# Shaping a nanobody against the core-binding domain of XerC

XerC is a bacterial tyrosine recombinase that helps separate chromosome dimers before cell division. The target here was its core-binding domain, from Vibrio parahaemolyticus serotype O3:K6. The site brought together the first and last helices of the sequence and a stretch of loop and helix from the middle.

Target sequence: NSLQKPLERFYEFLRSEKGLSLHTQRNYKQQLETMAQHLAEMGLKDWSQVDAGWVRQLAGKGMREGMKASSLATRLSSLRSFFDFLI

The binder was a 125-residue nanobody, with binding loops called CDR1, CDR2 and CDR3.

Starting nanobody: QVQLVESGGGLVQAGGSLRLSCAASGSISNFFIMGWYRQAPGKQRELVAAIVTLERTKYADSVKGRFTISRGNAKNTVYLQMNSLSVEDTAVYYCAASPVTRSGGYSPEEAYEYWGQGTQVTVSS

Residues are numbered sequentially along each chain, without an antibody numbering scheme. Each variant was built on the best design up to that point, called the working design, and compared with it. All structures and binding outcomes were computed, and none was measured.

## CDR1, CDR2 and the edge by the first helix

The F32E/G104D mutant was predicted to bind far less avidly than the starting design. The nanobody's F32, in CDR1, had rested against target S48, F83 and L86, while the backbone of its G104, in CDR3, had hydrogen-bonded to target R9. The mutant could not be placed on the target reliably. Burying a charged glutamate among hydrophobic side chains was a plausible cost, but either mutation could have been responsible.

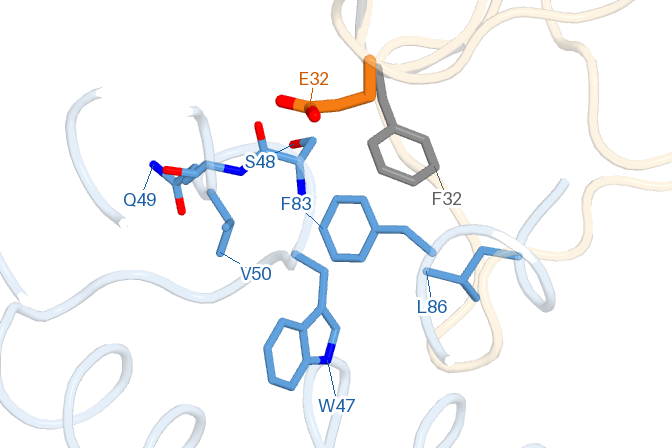
F32E laid onto the earlier design's pose, with the old side chain in gray, the new one in orange and target residues, including S48, F83 and L86, in blue. Here and below, any dashes link polar atoms that lie close in one sampled model; the discussion ignores those that don't recur across predictions.

Following T53N and G104D, predicted binding was sharply reduced. T53, in CDR2, had made a hydrogen bond to the backbone of target V50, and no dependable model showed what asparagine did in its place. The two variants so far shared G104D, which cast suspicion on the aspartate without isolating it.

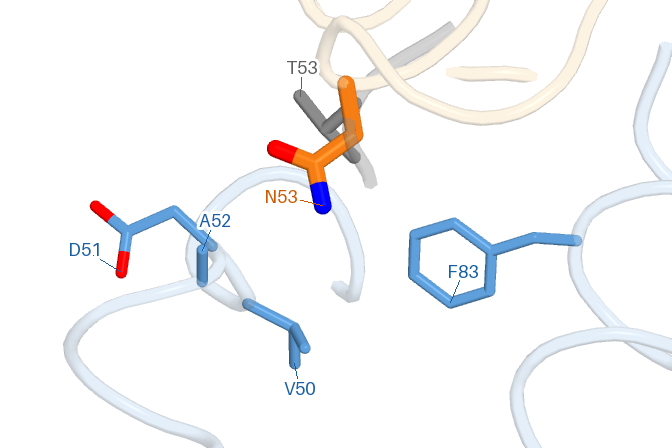
T53N laid onto the earlier design's pose, beside target V50, D51, A52 and F83.

Computed binding by the S103A/P108Y variant surpassed that of the starting design. In CDR3, S103 had only grazed target R9, whereas alanine settled against target K5 and P6. A methyl group may have suited the proline ring and the lysine's carbon chain better than a hydroxyl did. The nanobody's T101 also gained contact with target W47, and its Y106 formed a backbone-to-backbone hydrogen bond with target L86.

Neither proline nor tyrosine at nanobody position 108 touched the target consistently, but removing a proline can reshape a loop, so the credit belonged to the pair. Both mutations were carried forward.

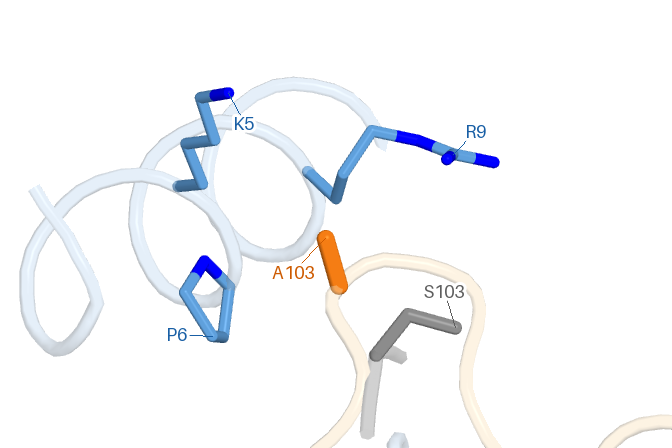
S103A beside target K5, P6 and R9.

## Along the target's middle stretch

In the T53N/V100N variant, modelled recognition of the target was better. The nanobody's N53 kept the hydrogen bond to the backbone of target V50, added one to the backbone of S48 and leaned against F83. An amide reaches farther than a threonine hydroxyl, which may have suited this run of exposed backbone. In CDR3, V100 had lain against target D46, while N100 only brushed D46 and S48, perhaps sparing the aspartate a greasy neighbor.

The effects could not be separated, and both mutations joined the working design. Seeing T53N in an improved variant also made G104D the likelier culprit in their earlier pairing.

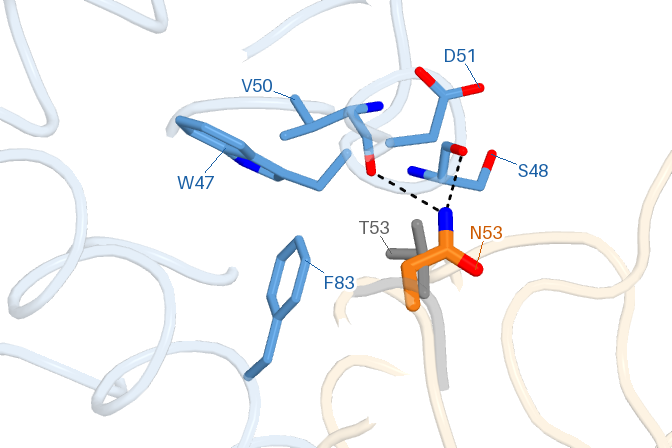
T53N with target W47, S48, V50, D51 and F83.

Following N100V and T101A, the target was expected to be bound far worse than by the working design. The nanobody's T101 had hydrogen-bonded to target D46 through its backbone and side chain, and had rested on W47. Alanine has no hydroxyl and offers less surface, and the variant yielded no trustworthy complex. Since valine at position 100 had been compatible with earlier modelled complexes, losing the threonine was probably the larger problem.

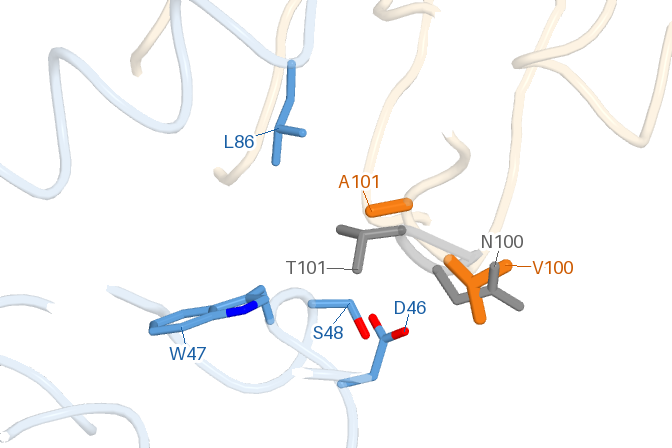
T101A and N100V laid onto the earlier design's pose, near target D46, W47, S48 and L86.

## The end of the last helix and its surroundings

The V52D/N100V mutant was predicted to bind much less avidly than the working design. V52, in CDR2, had nestled against target F83 and I87, whereas the nanobody's N100 had hardly engaged the target. No reliable binding arrangement emerged. Aspartate at position 52 would have had to shed water to face hydrocarbon, a likely penalty, although the return to V100 may have contributed.

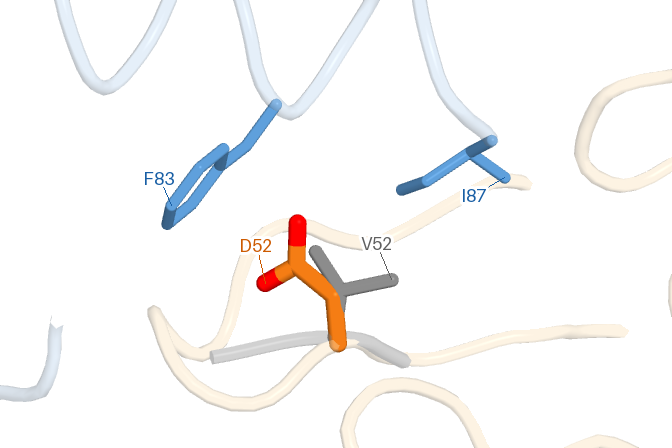
V52D laid onto the earlier design's pose, facing target F83 and I87.

Following Y106F alone, computed binding was enhanced. This CDR3 residue kept its backbone hydrogen bond with target L86, but its packing shifted from target I87 to L86, and the nanobody's F32 picked up contact with target W47. The only chemical difference was the loss of a hydroxyl, which may have let the ring sit more comfortably against the leucine. Y106F was kept in the working design.

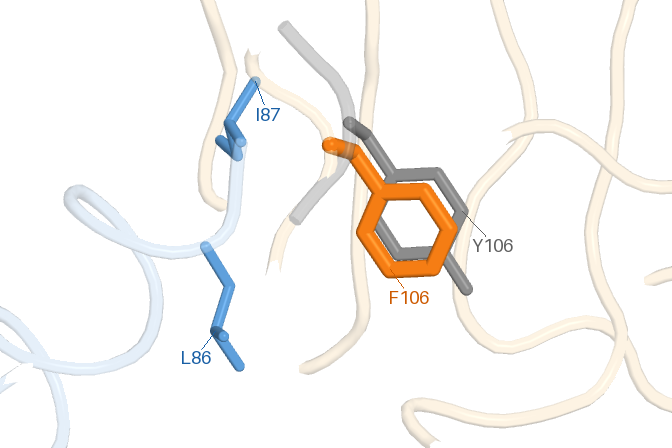
Y106F next to target L86 and I87.

Predicted binding by the G104N variant trailed far behind that of the working design. By this stage the nanobody's G104 only skimmed target P6, R9, F85 and L86. Asparagine pressed against R9, but the nanobody lost the F32 contact with target W47 and the F106 backbone hydrogen bond with target L86. Glycine fits tight spaces and adopts backbone angles that other residues resist, so it probably allowed CDR3 to seat properly. That reading also fitted the variants carrying G104D.

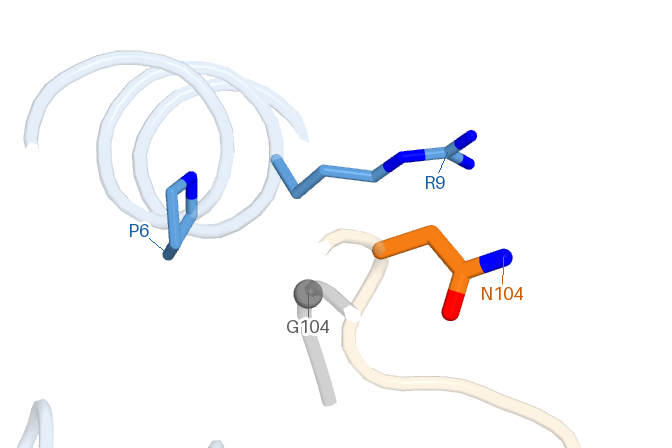
G104N beside target P6 and R9.

In the I33A variant, modelled recognition was far poorer. I33, in CDR1, had made only glancing contact with target I87 in the working design, yet shortening it left no convincing docked structure. So light a contact did not explain the loss. The isoleucine may have supported the neighboring loops of the nanobody.

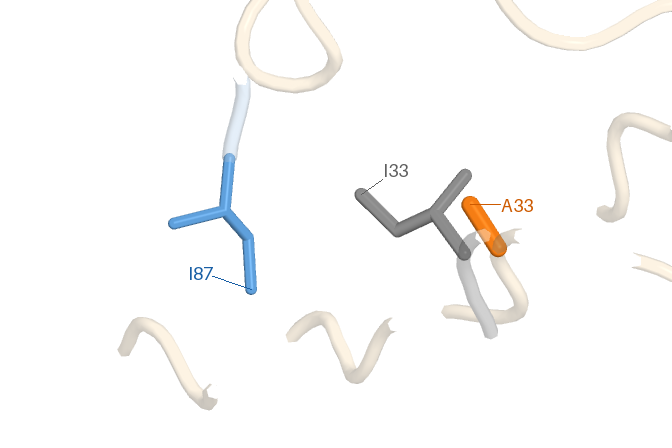
I33A near target I87.

## CDR2 and CDR3 on either side of the site

Following L54W and F106Y, the target was expected to be held far more weakly than by the working design. L54, in CDR2, had fitted among target D51, A52, V55, L79 and F83, a mostly hydrophobic cluster. Tryptophan may have been too bulky for that space, though there was no reliable complex to inspect. F106Y also undid a favorable mutation, so the drop could not be assigned wholly to L54W.

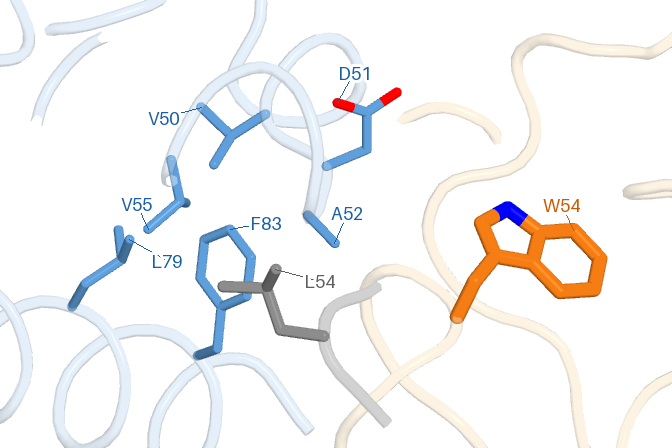
L54W laid onto the earlier design's pose, among target D51, A52, V55, L79 and F83.

The T57N/G104N mutant was predicted to bind far less avidly than the working design. T57, in CDR2, had scarcely reached target I87, and the nanobody's G104 had touched the target only lightly. The mutant's position on the target was uncertain. G104N had already caused a large loss alone, so this result said little about position 57.

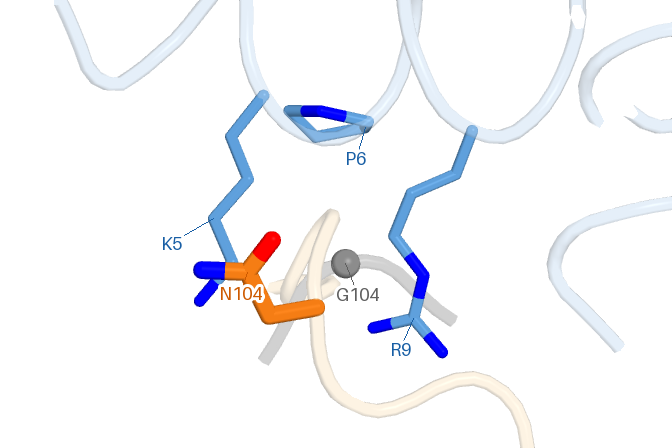
G104N laid onto the earlier design's pose, with target K5, P6 and R9.

Following K58V, computed binding was greatly reduced. K58, in CDR2, had lain against target I87, and the valine variant found no well-defined placement. Lysine's long, flexible carbon chain can cover a hydrophobic neighbor while leaving its charge in water. Short, branched valine may have lacked the reach, and the lost charge could also have mattered.

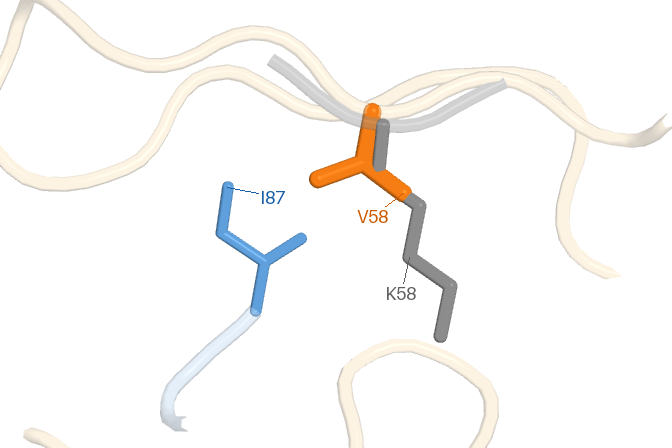
K58V laid onto the earlier design's pose, beside target I87.

Modelled binding by the T101I/R102W variant fell far short of that of the working design. The nanobody's T101 had hydrogen-bonded to target D46 and contacted W47, while its R102 had merely brushed target S2, K5 and D46. The new contacts could not be established. Isoleucine, like alanine before it, lacks the hydroxyl that suited the aspartate, although exchanging a charged arginine for a bulky tryptophan may have done harm too.

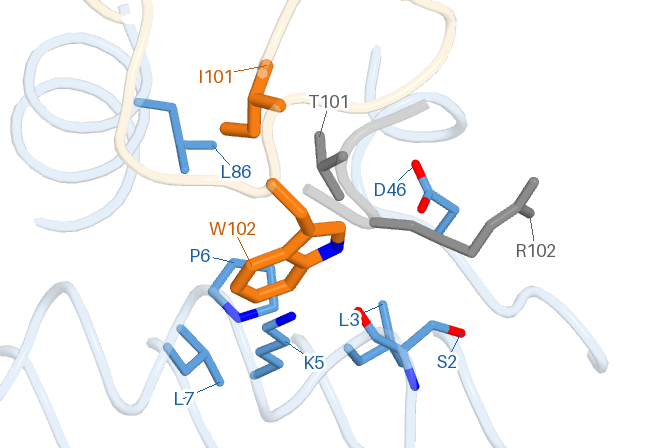
T101I and R102W laid onto the earlier design's pose, with target residues including S2, K5, P6 and D46.

## Across the face of the last helix

In the F32Y/L54V variant, predicted recognition was much poorer. The nanobody's F32 had touched target W47, S48, F83 and L86, and its L54 had met F83 along with V55 and L79. No credible complex was obtained. Tyrosine may have pushed a hydroxyl into a snug, largely nonpolar spot, and valine may have left a gap, but neither was tested alone.

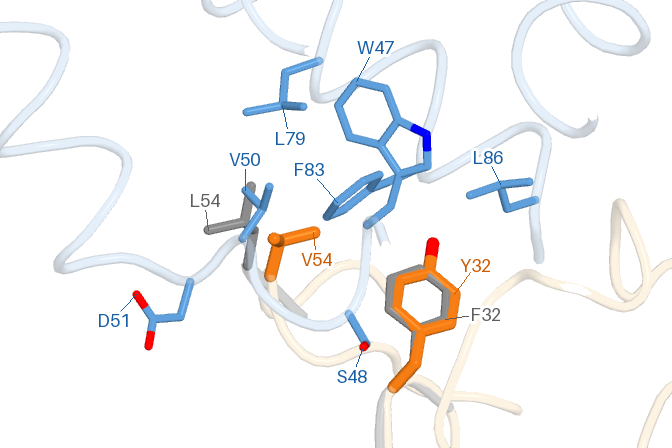
L54V and F32Y laid onto the earlier design's pose, with target residues including W47, L79, F83 and L86.

Following P99G and F106Y, the target was expected to be bound less well than by the working design. Glycine at CDR3 position 99 preserved the backbone hydrogen bond to target S48. The nanobody's Y106 kept its backbone bond to target L86 but shifted its packing back to I87, and its V52 lost contact with target F83. Reversing Y106F might have been enough to explain the decline, leaving any cost of a more flexible glycine unresolved.

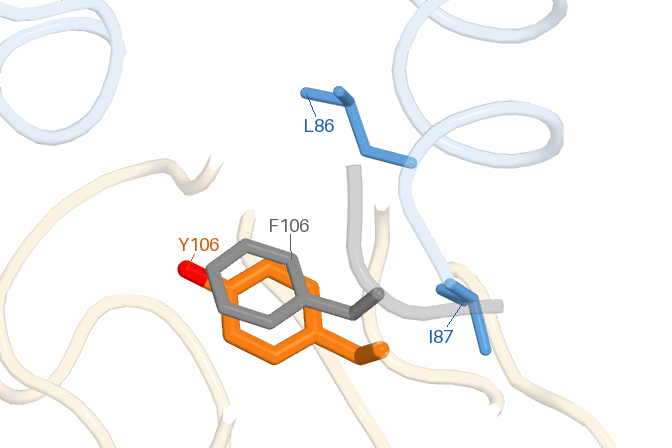
F106Y next to target L86 and I87.

The R56D mutant was predicted to bind far less avidly than the working design. R56, in CDR2, had formed a salt bridge with target D84 and lain against target R80 despite their like charges. Aspartate might have seemed a partner for R80, but the mutant could not be docked with confidence. It was probably too short to replace the arginine's packing, and its charge would have repelled D84.

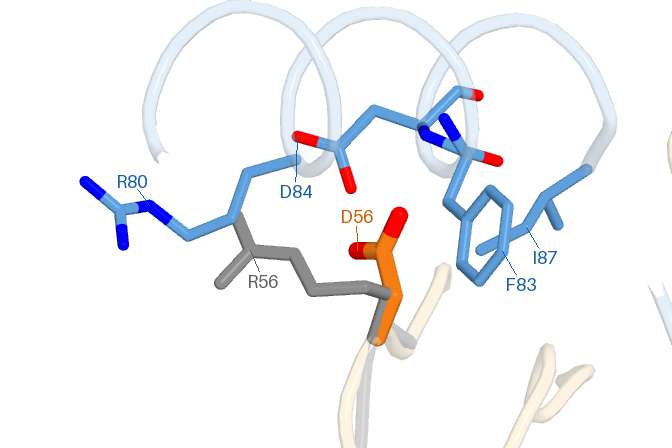
R56D laid onto the earlier design's pose, near target R80, F83, D84 and I87.

## The interface as a whole

The best design of the series carried T53N, V100N, S103A, Y106F and P108Y, and was predicted to bind far better than the starting nanobody.

Final nanobody: QVQLVESGGGLVQAGGSLRLSCAASGSISNFFIMGWYRQAPGKQRELVAAIVNLERTKYADSVKGRFTISRGNAKNTVYLQMNSLSVEDTAVYYCAASPNTRAGGFSYEEAYEYWGQGTQVTVSS

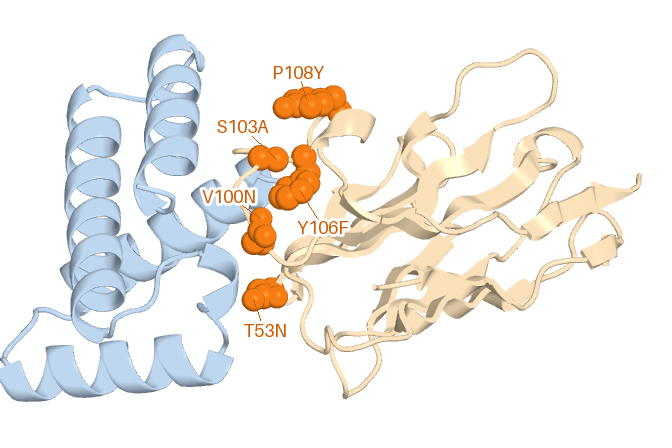
The whole final complex, with the target in pale blue, the nanobody in pale orange and the side chains that differ from the start as orange spheres.

The predictions favored a binder that covered target F83, L86 and I87 with well-fitted hydrophobic side chains: phenylalanine at nanobody positions 32 and 106, valine at 52, leucine at 54 and the long stem of lysine at 58. Around that patch they favored polar partners, with the nanobody's T101 meeting target D46, its N53 meeting the backbone of target S48 and V50, and its R56 pairing with target D84. Backbone hydrogen bonds from the nanobody's P99 and F106 helped hold CDR3 against the site.

They also favored keeping the nanobody's G104 and I33, light as their contacts were. The clearest things to avoid, each seen in a single mutation, were a larger residue at 104, a shorter one at 33 or 58, reversed charge at 56 and a ring hydroxyl at 106. Paired mutations argued more tentatively against adding charge or polarity at 32 or 52, resizing the leucine at 54 and removing the hydroxyl at 101.